Interviewer: The target is a thioredoxin family protein from Bacillaceae: MQEITSAEELENVLDDNMQRAFLLLIKAPRCTVCEAVEQQLTSFMNAYSSVIVNKISLEKVPSVSGKFLVFAAPTILIFKGGKEVWRGSRFISYDEMERVFRNM

The starting nanobody, numbered sequentially along its chain, is: QVQLVESGGGLVQAEGSLRLSCLVSGDTFSEGSLGWYRQAPGKQREFVARISETGRIKYADSVRGRFTISKDNSKKTLYLQMGSLQPEDTAVYYCRLLASPLYWGQGTQVTVSS

Modelled complex:
Amino acid sequence: MQEITSAEELENVLDDNMQRAFLLLIKAPRCTVCEAVEQQLTSFMNAYSSVIVNKISLEKVPSVSGKFLVFAAPTILIFKGGKEVWRGSRFISYDEMERVFRNM
Amino acid sequence: QVQLVESGGGLVQAEGSLRLSCLVSGDTFSEGSLGWYRQAPGKQREFVARISETGRIKYADSVRGRFTISKDNSKKTLYLQMGSLQPEDTAVYYCRLLASPLYWGQGTQVTVSS
């Protein structure tokens, strides 16, 4: 899973890939749950190879919290066409995510 | 509350020009990147152009050389000067401010006839 390390890099990924679904995993430093979700998410997303999957650190890119109203970690955001279509925080529902991808 | 209001759309003949404007209400205009996006019927919304809070500009390949993005901080207005317009440029054009949080405008229709 590739890491985004600046706000500008995030904007480029979003803008350059509007034709595809984009999943962003937002992580906090020293977060055991974030590491577990990353591993689970990496495995889950193998079935969805057309979806772009990146991670971002609240420590490295703190502005993402305010820009996307993210107040908990881990948080997963899913975008399509530049718009957020789903989010999950802390306890991720993979059933909900599957429904989102099926209905795209 | 912040609102983005696009204007300047309309019907224009191919090879023609239009200038779009996006007025940002409130005090957030300088707090993030500003951009233009468009959505043609039956297609996904696509990136057109972006200007960062520090003035760095990016264009989609399909519009580079034909469109010019600019902003006027004193008027809190983002502009898109569109030249050499073609029928494939027909779309609803949206303004976005990626501040904290992000904001979208309601869109303005641009129709380019052959």
């Amino acid at each position: 899973m590739q890491e985004i390390t600046s706000a500008e890099e995030l904007e480029n990924v979003l803008d350059d890939n509007m034709q595809r679904a984009f999943l962003l995993l937002i992580k906090a430093p020293r977060c055991t749950v974030c590491e577990a979700v990353e591993q689970q998410l990496t495995s889950f997303m193998n079935a969805y190879s057309s979806v772009i999957v990146n991670k971002i650190s609240l420590e490295k890119v703190p502005s993402v919290s305010g820009k996307f109203l993210v107040f908990a970690a881990p948080t997963i955001l899913i975008f399509k066409g530049g718009k957020e279509v789903w989010r999950g925080s802390r306890f991720i529902s993979y059933d909900e995510m599957e429904r989102v991808f099926r209905n795209m | 509350q912040v609102q983005l209001v696009e204007s300047g759309g309309g019907l224009v003949q191919a090879e023609g020009s239009l200038r779009l404007s996006c007025l940002v209400s409130g005090d957030t205009f300088s707090e993030g990147s500003l951009g233009w996006y468009r959505q043609a019927p039956g297609k996904q919304r696509e990136f057109v152009a972006r200007i960062s809070e520090t003035g760095r500009i990016k264009y989609a390949d399909s519009v580079r050389g034909r469109f010019t993005i600019s902003k006027d901080n004193s008027k809190k207005t983002l502009y898109l000067q569109m030249g050499s317009l073609q029928p494939e440029d027909t779309a609803v054009y949206y303004c976005r401010l990626l501040a904290s949080p992000l904001y979208w405008g309601q869109g303005t229709q641009v129709t380019v006839s052959s």

Designer: Every structure and change in binding described here is predicted, not measured.

Interviewer: What happens to binding when the nanobody carries A99Q, S100G and L102I?

Designer: Predicted binding deteriorates. All three mutations lie in the binder's CDR3 loop. Ser100 rests against target Gly66, whereas Gly100 makes a backbone hydrogen bond to target Lys67. Ile102 trades Leu102's backbone bond to that lysine for packing on target Phe79, Gly82 and Lys83, while position 99 still only grazes Lys67. Binder Glu53 gains a salt bridge to Lys67, but binder Leu98 loses its packing and hydrogen bond there, which may outweigh the gains. The starting design remains the current lead.

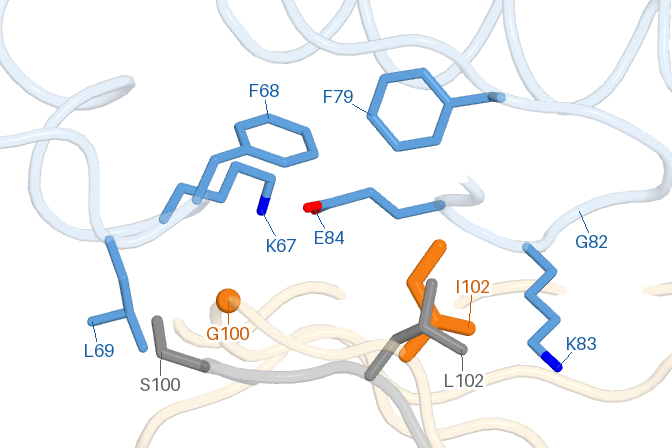
S100G and L102I near target Lys67, Phe79, Gly82 and Lys83, with the old binder laid onto the new pose, old side chains gray, new ones orange and target residues blue. In every panel, a dashed line is a polar contact in that particular model; only those that persist from model to model count as bonds in the text.

Interviewer: In what direction, if any, would S100G alone move binding?

Designer: Sharply downward, in the prediction. Serine sits against target Gly66, but the variant has no reliable bound arrangement. Glycine frees the backbone, so it may leave CDR3 too flexible.

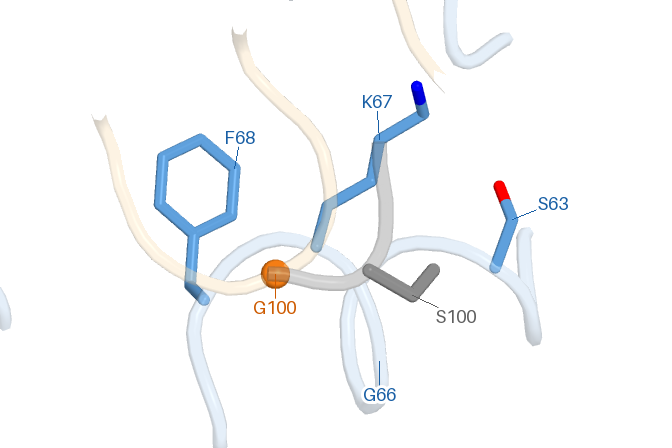
S100G beside target Ser63, Gly66, Lys67 and Phe68.

Interviewer: Would the A99Q variant outcompete the current lead?

Designer: No, it is predicted to lose heavily. Binder Ala99 only brushes target Lys67, yet with glutamine the nanobody cannot be placed with confidence. So faint a contact does not explain the drop.

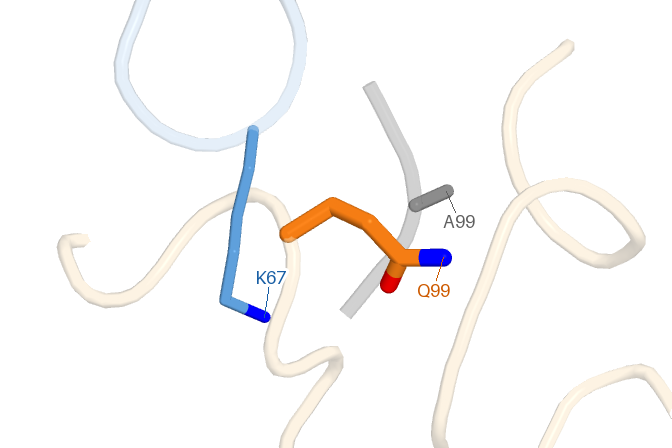
A99Q beside target Lys67.

Interviewer: Could L102I alone give a tighter hold?

Designer: No, the modelled hold is looser. Isoleucine keeps the backbone bond to target Lys67 and adds packing on target Phe68, while binder Ser100 gains a hydrogen bond to Lys67's backbone. These gains leave the result unexplained: more contacts need not mean a better design.

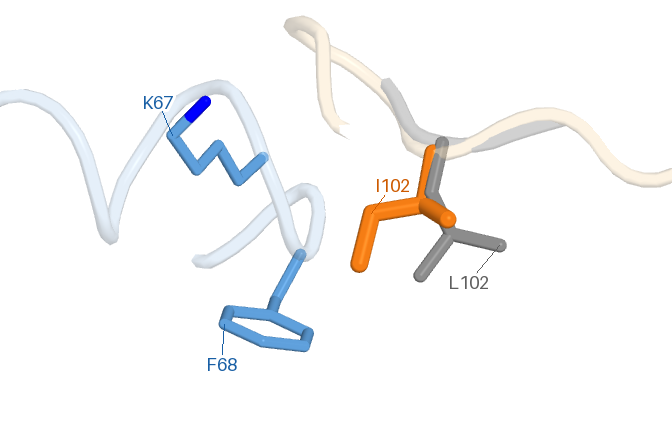
L102I beside target Lys67 and Phe68.

Interviewer: What happens with L102G?

Designer: Predicted binding deteriorates greatly, and no convincing pose emerges. Leu102 bonds to target Lys67 through its backbone, which glycine could also do, so the side chain may help hold the loop in position.

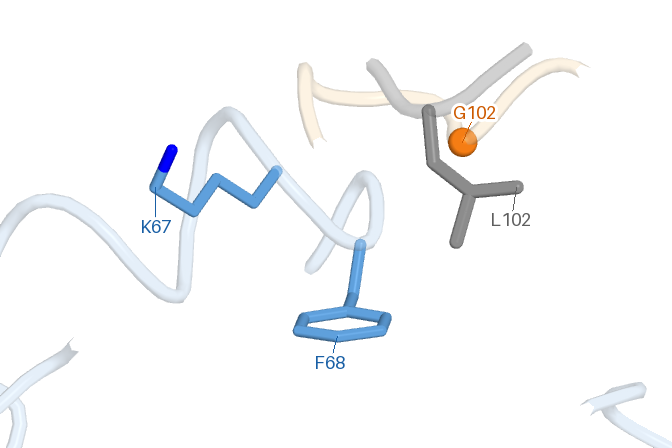
L102G laid onto the earlier pose, near target Lys67 and Phe68.

Interviewer: Which way would R56K, A99Q and S100G together move binding?

Designer: Downward, by prediction. In the binder's CDR2, Lys56 preserves arginine's salt bridge to target Glu8. In CDR3, Gln99 makes no steady contact and Gly100 only skims target residues Gly66 to Leu69. Binder Glu53 gains a salt bridge to target Lys67, but binder Leu98 and Leu102 both lose their backbone bonds to it, a plausible source of the decline.

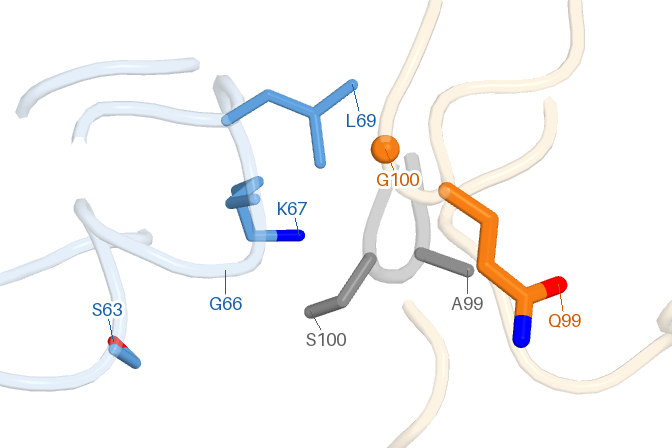
S100G and A99Q near target Ser63, Gly66, Lys67 and Leu69.

Interviewer: Would a variant with R50I, R96A and L98I outcompete the current lead?

Designer: No, it is expected to fall far behind, with no dependable pose. Binder Arg50 forms salt bridges with target Glu11 and Asp15, and binder Arg96 with Asp15. Neutral replacements cannot do that, and isoleucine also reshapes the side chain lying on target Glu11, Lys67 and Phe68. Lost charge is a likely factor, but the trial isolates none of the three.

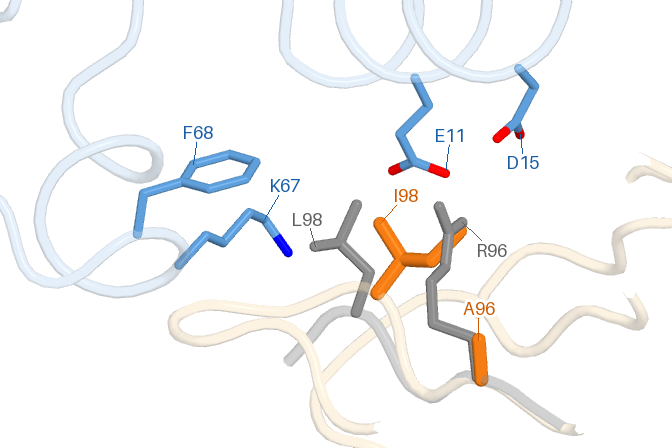
L98I and R96A laid onto the earlier pose, near target Glu11, Asp15, Lys67 and Phe68.

Interviewer: Could S33T tighten the hold?

Designer: No, the computed hold is much looser and the placement uncertain. Ser33, in the binder's CDR1, hydrogen-bonds to target Glu11. Threonine retains the hydroxyl, so its extra methyl may crowd the site or turn that group away.

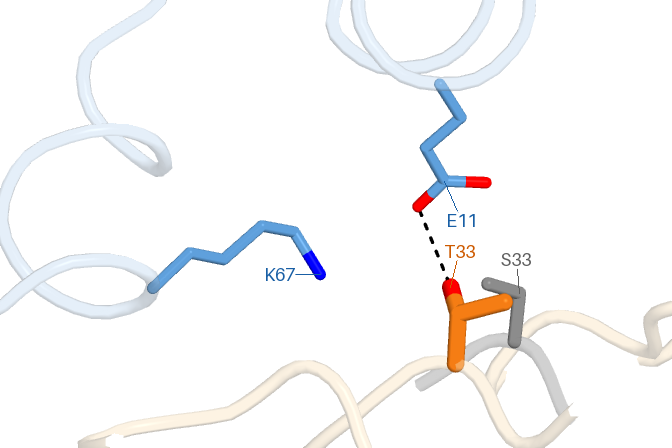
S33T beside target Glu11 and Lys67.

Interviewer: What happens when the binder carries R50E, R56Q and K58G?

Designer: Predicted binding falls steeply, leaving no trustworthy pose. The original CDR2 residues pair with acids on the target: Arg50 with Glu11 and Asp15, Arg56 with Glu8, and Lys58 with Asp16. Removing three positive charges and adding a negative one probably spoils the match to this acidic helix.

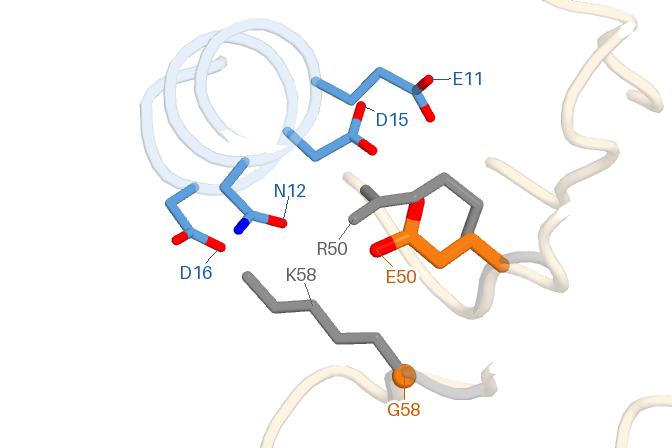
R50E and K58G laid onto the earlier pose, near target Glu11, Asn12, Asp15 and Asp16.

Interviewer: In what direction would L98D move binding?

Designer: Far downward, in the model, with no clear bound position. Binder Leu98 nestles against target Glu11, Lys67 and Phe68. Aspartate offers less nonpolar surface and may be repelled by Glu11.

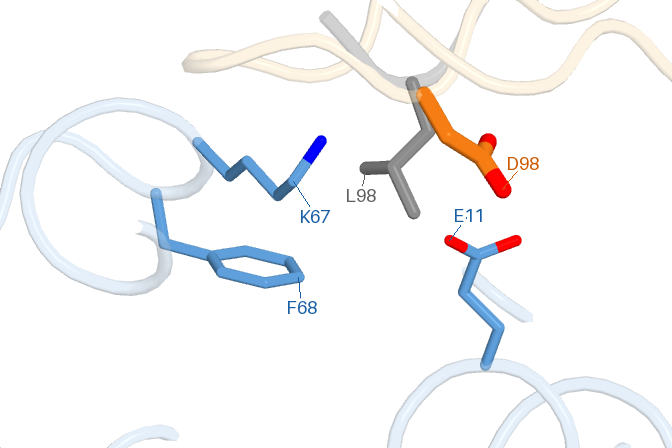
L98D laid onto the earlier pose, near target Glu11, Lys67 and Phe68.

Interviewer: Would T28I, E53D and S100G together beat the current lead?

Designer: No, a large loss is predicted, and the pose is unresolved. Binder Thr28 in CDR1 and Glu53 in CDR2 have no steady target contact in the current lead, while Ser100 touches target Gly66. S100G is damaging alone and could suffice here, though the others may contribute.

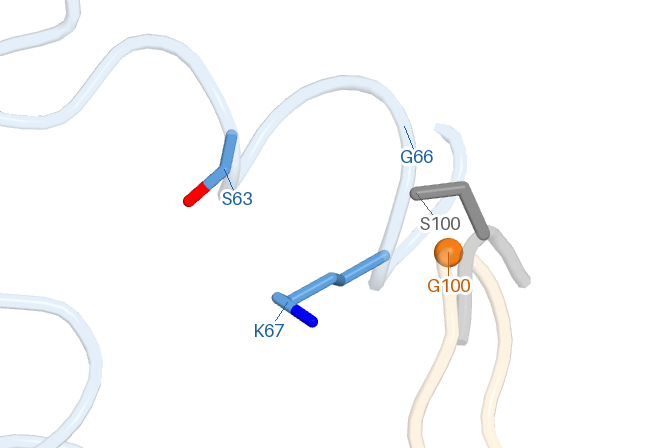
S100G laid onto the earlier pose, near target Ser63, Gly66 and Lys67.

Interviewer: Could S33N give a tighter hold?

Designer: No, a far looser one is expected, without a credible pose. Asparagine can donate hydrogen bonds, but like threonine it is larger than serine. The spot facing target Glu11 seems to need a very small donor.

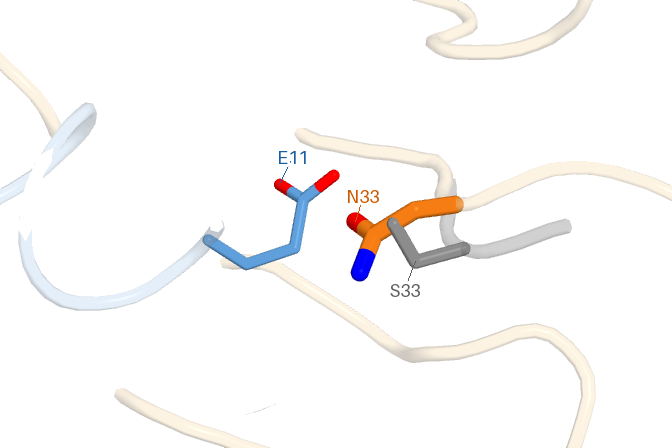
S33N beside target Glu11.

Interviewer: What happens to binding with T28D?

Designer: It is predicted to worsen greatly, and the nanobody's placement becomes unreliable. Binder Thr28 has no steady contact to lose, so contacts do not explain this. An altered CDR1 shape or the added negative charge might.

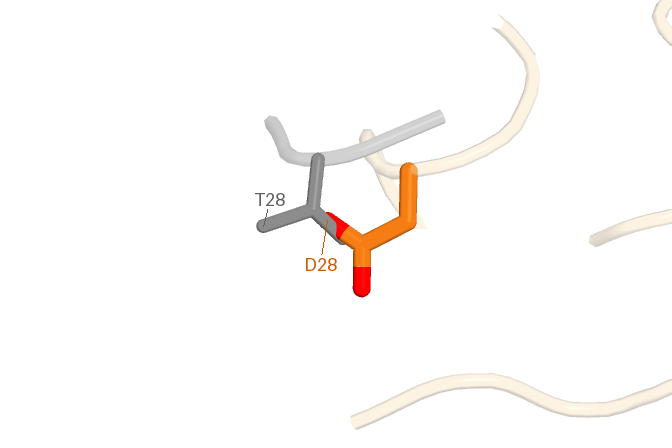
T28D, with no target residue close enough to be drawn.

Interviewer: Which way would R96K move binding?

Designer: Strongly upward, by prediction, and this variant becomes the current lead. Arg96, at the base of the binder's CDR3, forms a salt bridge with target Asp15, whereas Lys96 only just reaches it. That lighter contact does not account for the gain. Perhaps the slimmer lysine fits better while keeping a positive charge near the acidic helix.

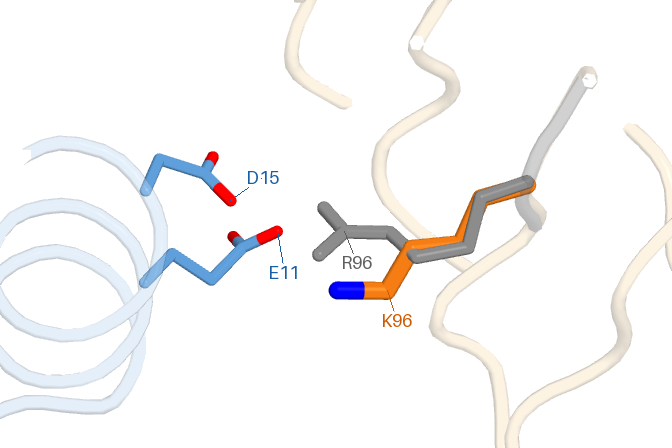
R96K beside target Glu11 and Asp15.

Interviewer: With Lys96 in place, would an S100G variant outcompete the current lead?

Designer: No, it is predicted to lose by a wide margin. Replacing the serine that leans on target Gly66 again leaves no assured pose, so Lys96 does not rescue this mutation.

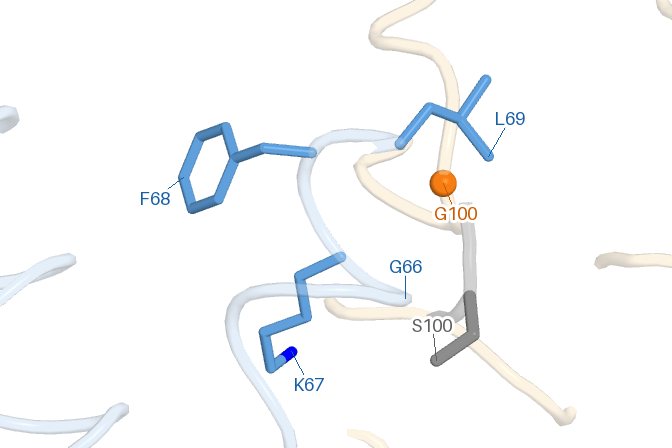
S100G beside target Gly66, Lys67, Phe68 and Leu69.

Interviewer: Could A99Q, P101G and L102I tighten the hold?

Designer: Yes, the modelled hold is tighter, and all three join Lys96 in the current lead. Gly101 exchanges proline's packing on target Leu69 for a backbone hydrogen bond to target Lys67. Position 102 gives up its own backbone bond to Lys67 and, as isoleucine, settles on target Phe68 and Phe79. Gln99 merely brushes target Gly66 and Lys67.

Elsewhere, binder Glu53 gains a salt bridge to Lys67, though it nears the like-charged target Glu11. Binder Lys58 hydrogen-bonds to target Asn12, and binder Arg45 no longer sits close to the positive target Lys83. Binder Arg50 loses its bridge to Glu11, and binder Leu98 its backbone bond to Lys67. Removing proline may let the loop reseat, but no single mutation can be credited. A99Q and L102I each harm the starting design, so context appears to matter.

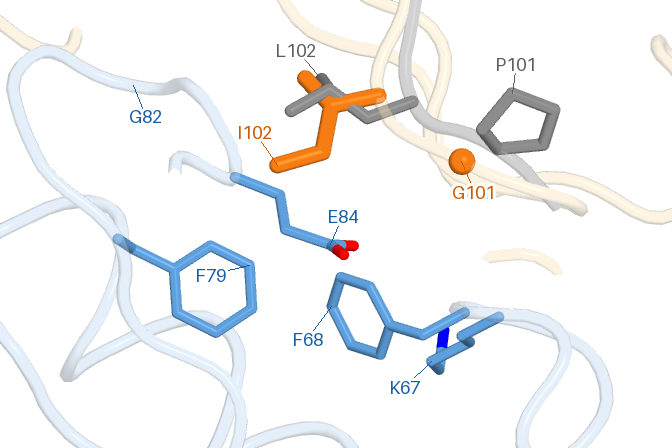
L102I and P101G near target Lys67, Phe68 and Phe79, with the old binder laid onto the new pose.

Interviewer: What happens when the binder carries Q99T?

Designer: Predicted binding deteriorates, so Gln99 stays. Both side chains only graze target Gly66 and Lys67, which suggests an indirect effect. Binder Gln44 loses packing on target Gln19, binder Lys58 its bond to target Asn12, and binder Lys96 the salt bridge it makes to target Asp15 in the current lead. Binder Arg45 also returns close to target Lys83.

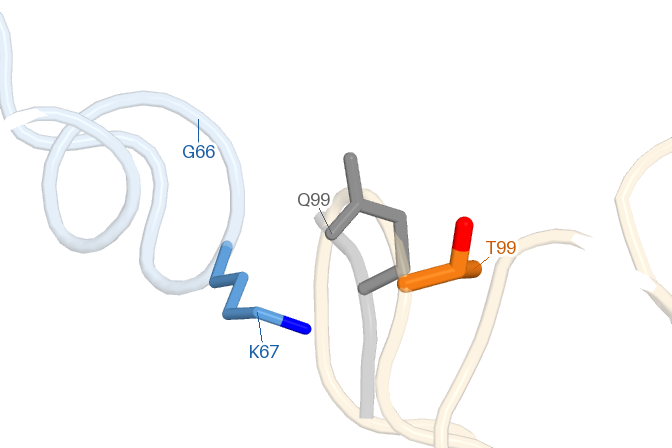
Q99T beside target Gly66 and Lys67.

Interviewer: Which design comes out best overall?

Designer: The one carrying R96K, A99Q, P101G and L102I, which has a confidently modelled interface and is predicted to bind far better than the start: QVQLVESGGGLVQAEGSLRLSCLVSGDTFSEGSLGWYRQAPGKQREFVARISETGRIKYADSVRGRFTISKDNSKKTLYLQMGSLQPEDTAVYYCKLLQSGIYWGQGTQVTVSS

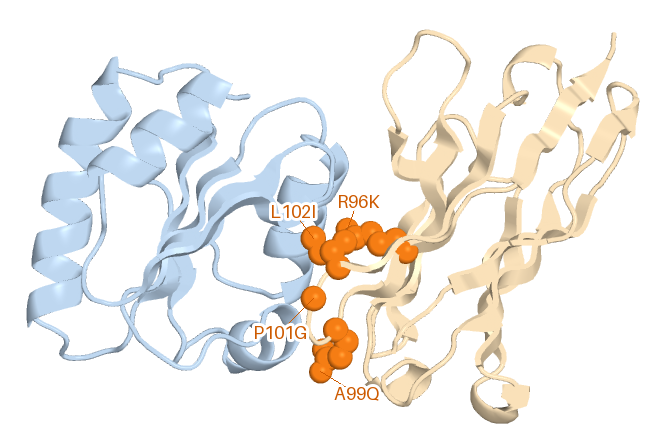
The final complex, with the target pale blue, the binder pale orange and the side chains that differ from the start as orange spheres.

Interviewer: What does this target want from a binder?

Designer: The predictions favor positive and hydrogen-bonding side chains along its acidic helix. Binder Arg50 and Lys96 meet target Asp15, Arg56 meets target Glu8, Lys58 meets target Asn12, and a small Ser33 meets target Glu11. Lysine over arginine at 96 is the clearest single gain. The binder's framework adds aromatics, with Tyr37 and Phe47 on target Asp15, and Tyr37 and Trp104 on target Met18.

In CDR3, they favor nonpolar Leu98 and Ile102 around target Phe68, with Ser100 and Gly101 pairing their backbones with the target's Gly66 and Lys67 stretch. Gln99, Gly101 and Ile102 are supported only as a set, alongside Lys96. They argue against enlarging binder Ser33, stripping the positive charges, placing aspartate at 28 or 98, or putting glycine at 100 or 102.